# Designing a minibinder against a Poribacteria nucleotidyltransferase

The target is a nucleotidyltransferase from Poribacteria bacterium.

Target sequence: MKLADIQKTLAESKDEIRREYKAEIQGIFGSYARGDFHADSDLDLLADFGESASLFDLVGLEEFLEAQFGCKVDVVSRRALRKEVRDAVAKEMVRL

Starting binder: MSKKEKLYEFIEIIESKDPDGFEEAFDFIKELVEKLGIPFDIEPFFEEEDFEGFYNFVSKYTGLARR

The two are predicted to dock like this:
């Protein structure tokens, strides 16, 4: 599965993701963004979640995207970025 | 079993005060709390075996129950 296919699917699902999971995907980071991913690599996504978003919104979004992409998906909220990860994410992130 | 179903089961484990499942439930929920960026230190719930406090916290962030 190519990065461009992932970007297209995320763009096409934008309204559903906002409506059903109170989230807006900001970008792809990690191995998929760097291009060094393997068949068993997680797809790492940065998202903004609404103030009312719940733990069920997070797990639901991950499951929804896993069904679309056929790989493990790890969604991290922008507000969760720790200092030690922040610089790496900023350098490598592929924006939607 | 889906992640959503696992979350529901872990919440039931916490609500029922099941000591055998508590650590697994805590670890699963801790990862979600961190990824969602909830600014709350939940480690004391585990360290003190505070099922009720942890259930009340999780209920707030899942909307499943009120006390």
């Amino acid at each position: 599965m190519k990065l461009a296919d992932i970007q297209k699917t995320l763009a096409e699902s934008k309204d559903e993701i906002r409506r059903e999971y109170k989230a807006e995907i900001q970008g792809i980071f990690g191995s998929y963004a760097r291009g060094d991913f393997h068949a068993d690599s997680d797809l790492d996504l940065l998202a903004d979640f609404g103030e009312s978003a719940s733990l069920f919104d997070l797990v639901g979004l991950e499951e929804f995207l896993e069904a679309q992409f056929g790989c493990k998906v790890d969604v991290v909220s922008r507000r969760a970025l720790r200092k030690e990860v922040r610089d790496a994410v900023a350098k490598e992130m592929v924006r939607l | 079993m889906s992640k959503k179903e696992k979350l529901y089961e872990f919440i039931e484990i916490i609500e029922s005060k099941d000591p055998d499942g508590f650590e697994e439930a805590f670890d699963f929920i801790k990862e979600l709390v961190e990824k969602l960026g909830i600014p709350f230190d939940i480690e004391p719930f585990f360290e003190e075996e505070d099922f009720e406090g942890f259930y009340n916290f999780v209920s707030k962030y899942t909307g499943l129950a009120r006390r």

All structures and binding changes described here are computational predictions, not experimental observations.

## The hydrophobic patch and its rim

V33Y and G37Y replace binder residues that only graze the target: Val33 at Leu55, and Gly37 at Ser77, Arg79 and Ala80. Is this mutant a weaker or stronger partner than the baseline, the best design so far? Much weaker, the prediction says. Tyr37 hydrogen-bonds to the target's Ala53 backbone, but Tyr33 still hardly reaches Leu55, and binder Leu32 stops packing against it. The bulky rings may disturb the fit.

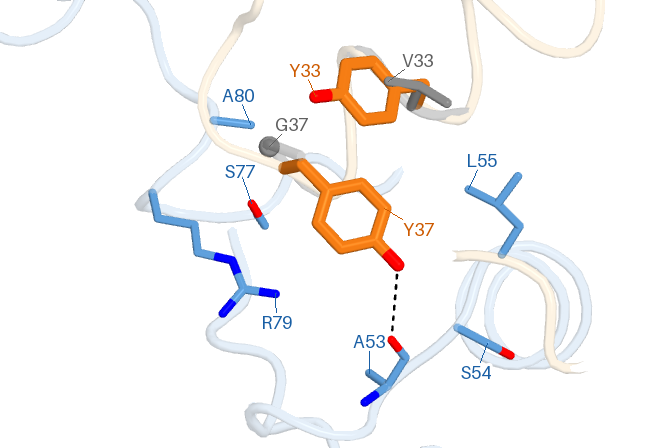
G37Y and V33Y near target Ala53, Leu55 and Ser77, with old side chains gray, new ones orange and target residues blue. Each close-up shows one of several predicted models, with close polar atoms joined by dashes; the text goes by what most predictions agree on, which may be fewer bonds.

K3R alters a lysine that contacts target Val59 and Glu63 and forms salt bridges with Glu62 and Glu66. L36I alters a leucine that rests on target Phe49, Ser54 and Leu55, with backbone hydrogen bonds to Ser77 and Arg79. Is binding preserved? No, it is predicted to drop. Arg3 loses Glu63 and Glu66, while Ile36 gains Ala53 and Leu58 but loses Ser54 and Arg79. Charge and hydrophobicity are conserved, so shape probably matters.

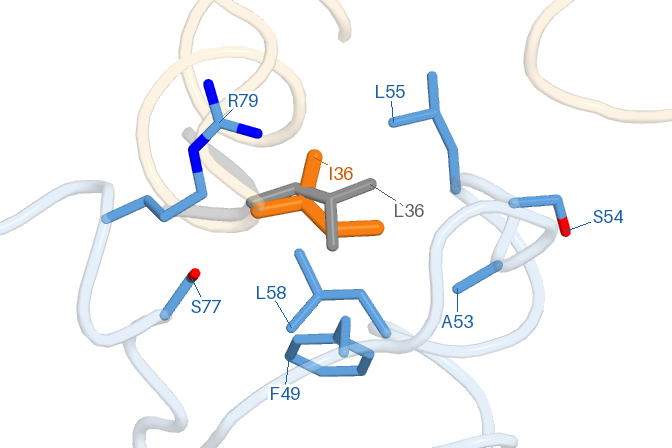
L36I beside target Phe49, Ala53, Leu55 and Leu58.

L7R and I11L change Leu7, which lies against target Leu55 and Phe56, and Ile11, which also meets Phe56. What is the predicted effect? Negative, and strongly so. No reliable binding arrangement emerges. Burying arginine's charge against these nonpolar residues is a likely cost, though I11L may contribute.

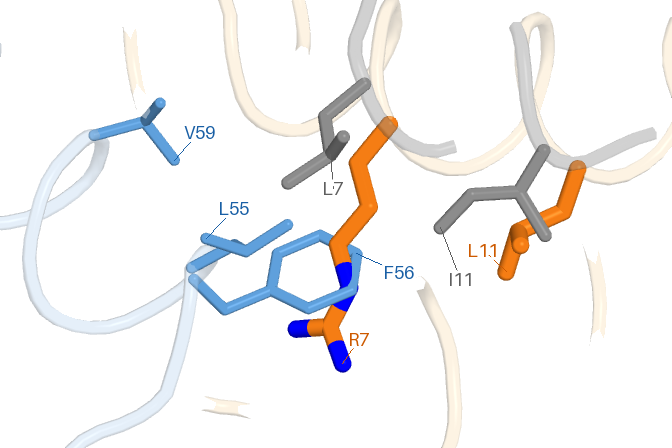
L7R and I11L laid onto the baseline's pose, near target Leu55, Phe56 and Val59.

L36Y enlarges the leucine facing target Phe49, and I38S shrinks an isoleucine that just brushes target Leu55. Weaker or stronger? Far weaker, by prediction. Tyr36 makes extensive contacts, including hydrogen bonds to Arg79 and the backbones of Ala53 and Ser54, but Ser38 has no lasting contact. Binder Ser2 and Lys4 lose their hydrogen bonds to Glu63, as does Tyr61 to Leu55. A snug local fit may come at the expense of the wider interface.

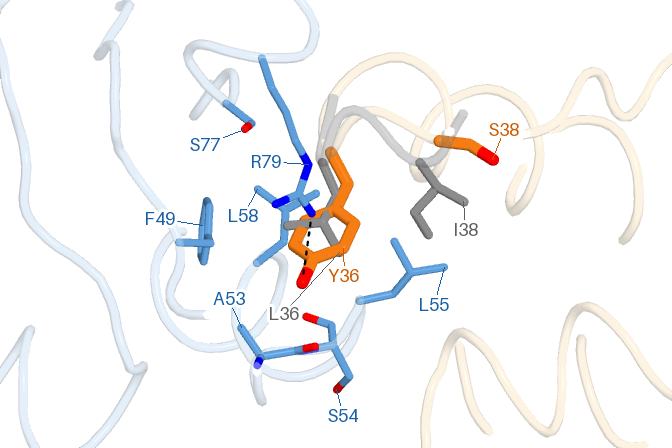
L36Y and I38S near target Phe49, Ala53, Ser54 and Arg79.

L7I reshapes the leucine on target Leu55 and Phe56, while L32P replaces one lying across target Leu55, Leu58 and Val59. Does binding survive intact? No, a large reduction is expected. Ile7 trades Leu55 for Val59, and Pro32 keeps only Val59. Binder Val33 and Leu36 gain contacts, but proline probably distorts their helix, because it lacks the backbone NH that helical hydrogen bonding needs.

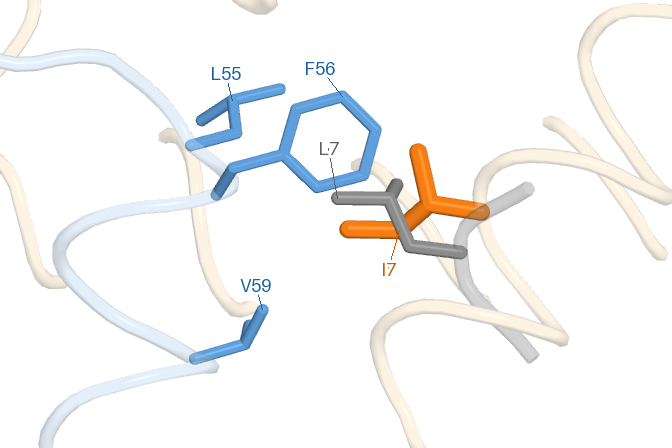
L7I beside target Leu55, Phe56 and Val59.

## The acidic residues and the backbone contacts

K4R changes a lysine that touches target Phe56 and bonds through its backbone to Glu63. K35P removes one that lies along target Leu58 and Val76, pairs with Glu62 and Asp74, and makes backbone hydrogen bonds with Ser77. The effect on predicted binding? Sharply negative. The mutant has no dependable placement on the target. Proline cannot form the salt bridges and may deform the backbone facing Ser77, although K4R is not tested separately.

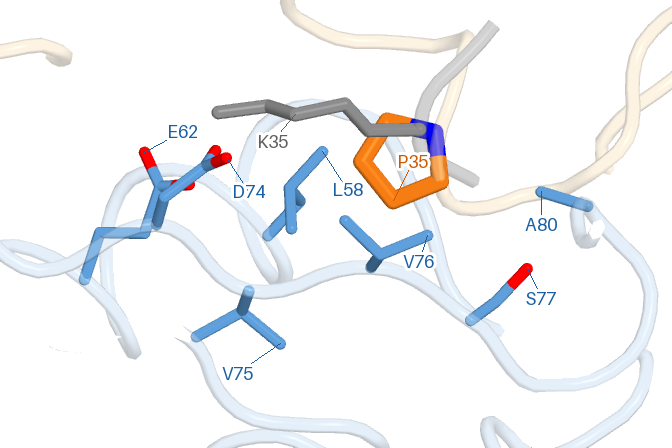
K35P laid onto the baseline's pose, near target Glu62, Asp74 and Ser77.

Y61L replaces a tyrosine whose backbone hydrogen-bonds to that of target Leu55, and L64Y replaces a leucine resting on target Phe56. Is this a weaker or stronger partner? Weaker, in the model. Leu61 keeps the bond and adds packing against Leu55, but Tyr64 makes no steady contact. Binder Lys35 also loses Val76, and Leu36 loses Ser54. Reduced packing may outweigh the gain.

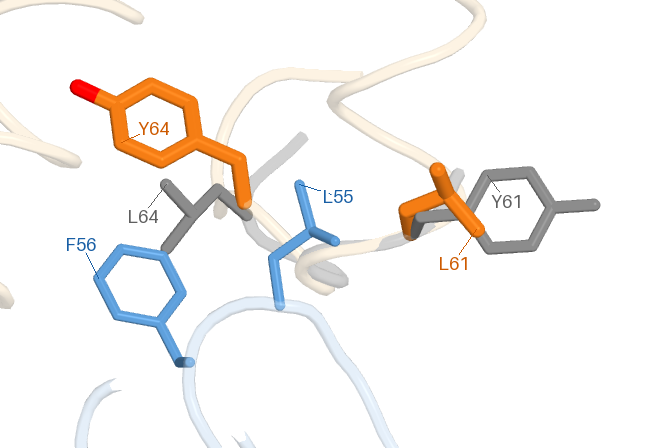
Y61L and L64Y beside target Leu55 and Phe56.

K3F and K35E remove the lysines that pair with target Glu62, and also with Glu66 and Asp74 respectively. Is binding maintained? No, it is predicted to fall steeply, and no convincing complex forms. Phenylalanine cannot make a salt bridge, and Glu35 would face like charges, so lost charge complementarity is a plausible cause.

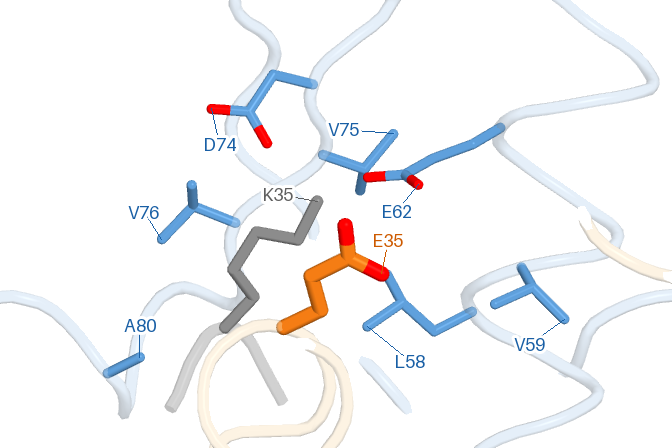
K35E laid onto the baseline's pose, near target Leu58, Glu62 and Asp74.

K4P replaces the lysine touching target Phe56 and Glu63, while E23K reverses a charge with no steady target contact. What is the computed effect? Positive. Pro4 packs against Val59 and Glu63, and Lys23 stays clear of the target. Binder Ser2 swaps its hydrogen bond to Glu63 for packing, Lys3 shifts its packing from Glu63 to Glu62, and Tyr61 now packs against Leu55.

Proline often suits a helix's first turn, where its missing NH costs little, so it may steady this end. E23K could also help indirectly. Both changes are carried into the new baseline.

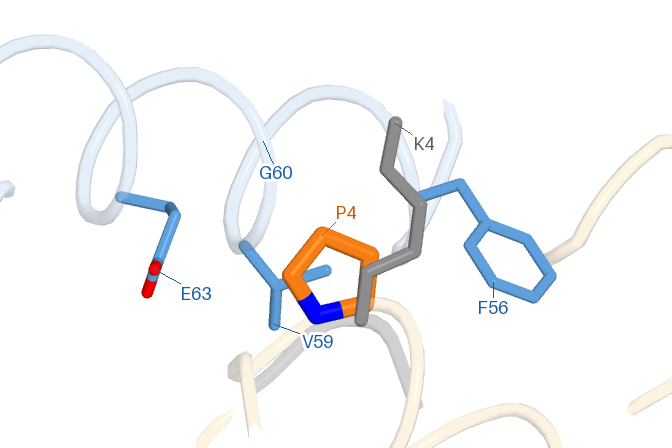
K4P beside target Phe56, Val59 and Glu63.

## Around Phe49, Leu55 and Phe56

L36M changes the leucine on target Phe49, Ser54 and Leu55, and Y61Q changes the tyrosine that packs and hydrogen-bonds with Leu55. Weaker or stronger? Apparently neither, as predicted binding is about level. Met36 gains Ala53 and Leu58 but loses Ser54 and the bond to Ser77. Binder Lys35 loses Val76 and part of its bonding to Ser77. Gln61 retains the tyrosine's contacts, suggesting that these need no aromatic ring. The baseline stays.

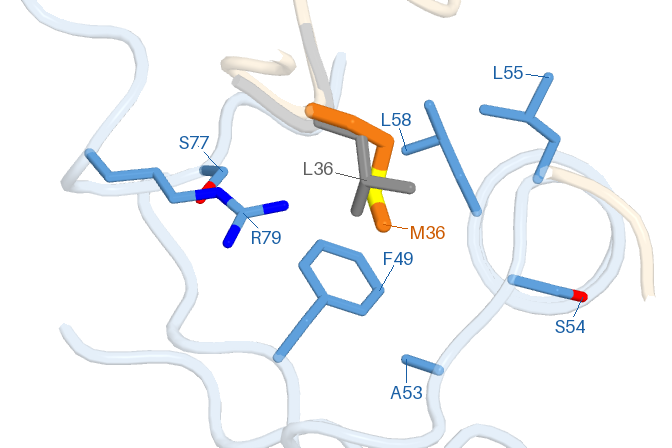
L36M beside target Phe49, Ala53, Leu55 and Leu58.

L7I and L36V replace the leucines facing target Phe56 and Phe49 respectively, both of which also touch Leu55. Is binding preserved? No, the predicted loss is large, and the binder's position becomes uncertain. Both new side chains branch close to the backbone, which helices tend to dislike, and valine also has a shorter reach.

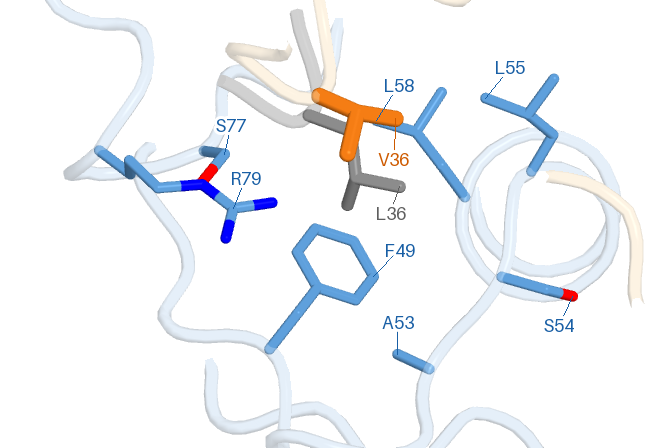
L36V near target Phe49, Leu55 and Leu58.

L32K puts a charge where leucine covers target Leu55, Leu58 and Val59, and Y61F removes the hydroxyl from the tyrosine beside Leu55. The expected effect? Strongly negative. Phe61 keeps its contacts, while Lys32 gains a salt bridge to Glu62 but loses Leu55. The binder's N-terminal contacts also rearrange, with Lys3 no longer packing against Val59 or Glu62. The new ion pair probably cannot repay the lost hydrophobic fit.

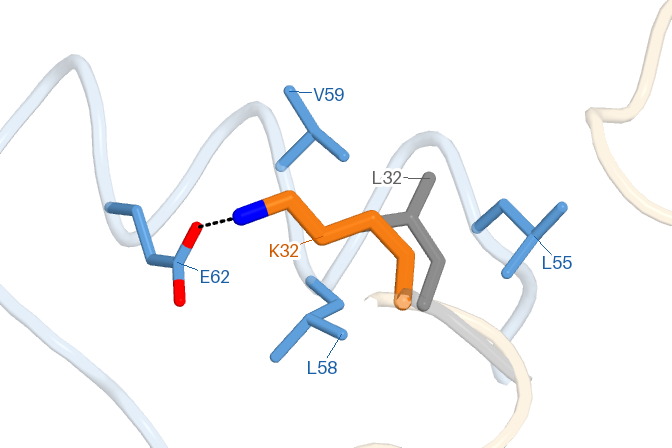
L32K beside target Leu55, Leu58, Val59 and Glu62.

L7I and I11M change the leucine and isoleucine that share target Phe56. Is this mutant weaker or stronger? Much weaker, according to the model. Ile7 keeps Leu55 and Phe56 and adds Val59, but Met11 has no stable contact. Binder Pro4 and Leu64 pick up Phe56, while Ser2, Lys3 and Lys35 lose some packing. Every mutant containing L7I has fared badly, which suggests that leucine's shape matters, though a second change is always present.

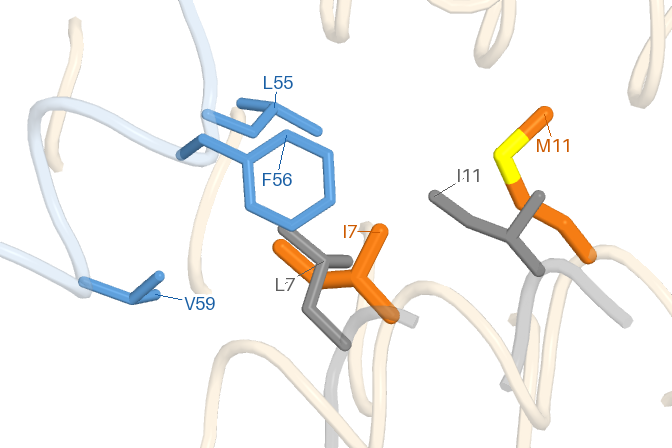
L7I and I11M near target Leu55, Phe56 and Val59.

## The periphery and the Phe49 site

I29L alters a residue that only skims target Leu55, and R67P alters the binder's C-terminal residue, which has no steady contact. Does binding hold up? No, it is predicted to decline greatly. Both positions remain marginal. Binder Leu32 loses Leu55 and Leu36 loses Ser54, while Leu64 gains Phe56. These modest shifts do not explain so large a drop.

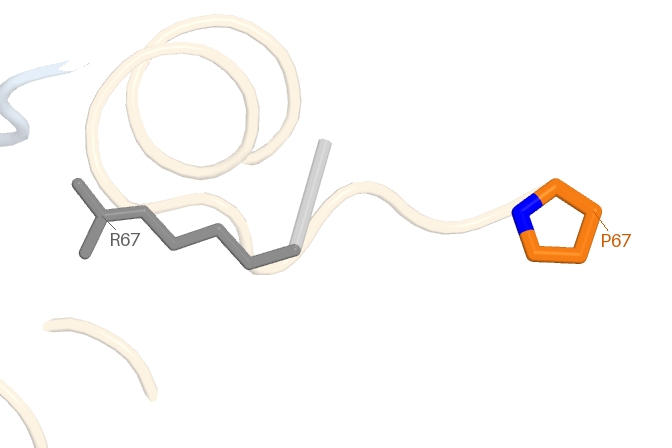
R67P, with the old binder laid onto the new pose and no target residue close enough to draw.

L36H makes the leucine facing target Phe49, Ser54 and Leu55 more polar, and R67E reverses the charge of the terminal arginine, away from the interface. What is the predicted effect? Negative. Glu67 makes no lasting contact. His36 packs against Phe49, Ala53 and Leu55 and bonds to Ala53's backbone, but the links to Ser77 and Arg79 go, as does part of binder Lys35's bonding to Ser77. A polar ring may suit this largely nonpolar site poorly.

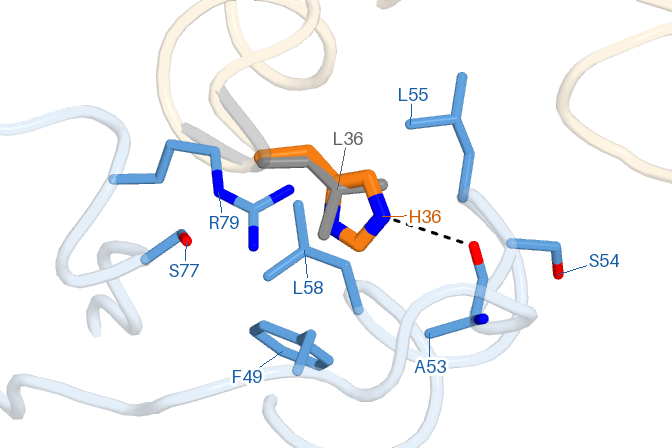
L36H beside target Phe49, Ala53 and Leu55.

L36M again replaces the leucine on target Phe49, Ser54 and Leu55, now with F40E, at a loop position with no steady target contact. A weaker or stronger partner? Stronger, the prediction indicates. Met36 lies against Phe49, Ala53, Leu55 and Leu58, keeping the backbone bond to Arg79 but not to Ser77. Binder Lys35 loses part of its bonding to Ser77, and Glu40 stays off the target.

Flexible methionine may fit the site well, but it brought no net gain alongside Y61Q. Either Y61Q masked a benefit or F40E helps in a way the contacts do not reveal. Both changes are kept.

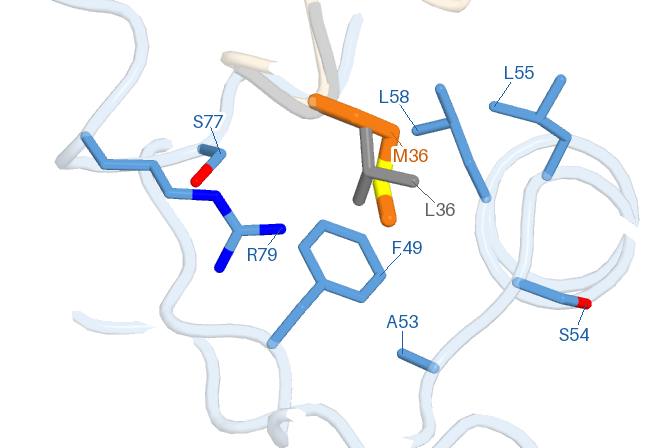
L36M near target Phe49, Ala53, Leu58 and Arg79.

## What this target wants

The best design carries K4P, E23K, L36M and F40E. Its interface is modelled with confidence, and it is predicted to bind better than the starting design.

Final binder: MSKPEKLYEFIEIIESKDPDGFKEAFDFIKELVEKMGIPEDIEPFFEEEDFEGFYNFVSKYTGLARR

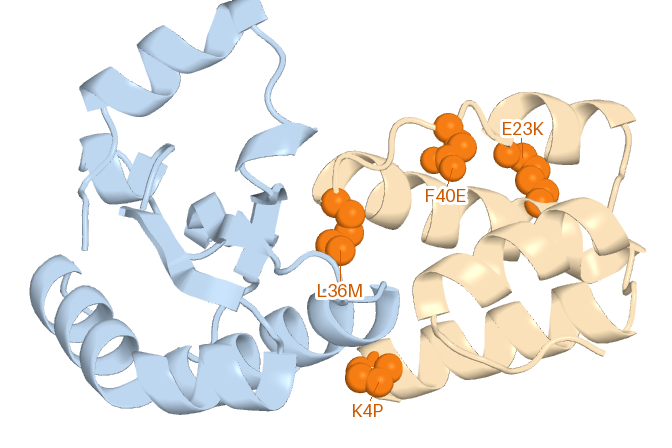
The whole final complex, with the target pale blue, the binder pale orange and side chains that differ from the start as orange spheres.

The predictions favor hydrophobic cover for the target's Leu55, Phe56, Leu58 and Val59, supplied by binder Leu7, Tyr8, Ile11 and Leu32, with help from Thr62. At binder position 36, facing Phe49, they favor methionine or leucine. Around the rim they favor lysines at 3 and 35 to meet target Glu62, Glu66 and Asp74, along with backbone hydrogen bonds from binder positions 35, 36 and 61 to Ser77, Arg79 and Leu55. Proline appears to suit position 4, at the start of its helix.

The predictions disfavor mutants with charges at 7 or 32, proline at 32 or 35, an acid at 35, isoleucine at 7, or rings or β-branched side chains at 36. Because all changes come in pairs, these preferences are inferences, and an extra contact alone is a poor guide to predicted binding.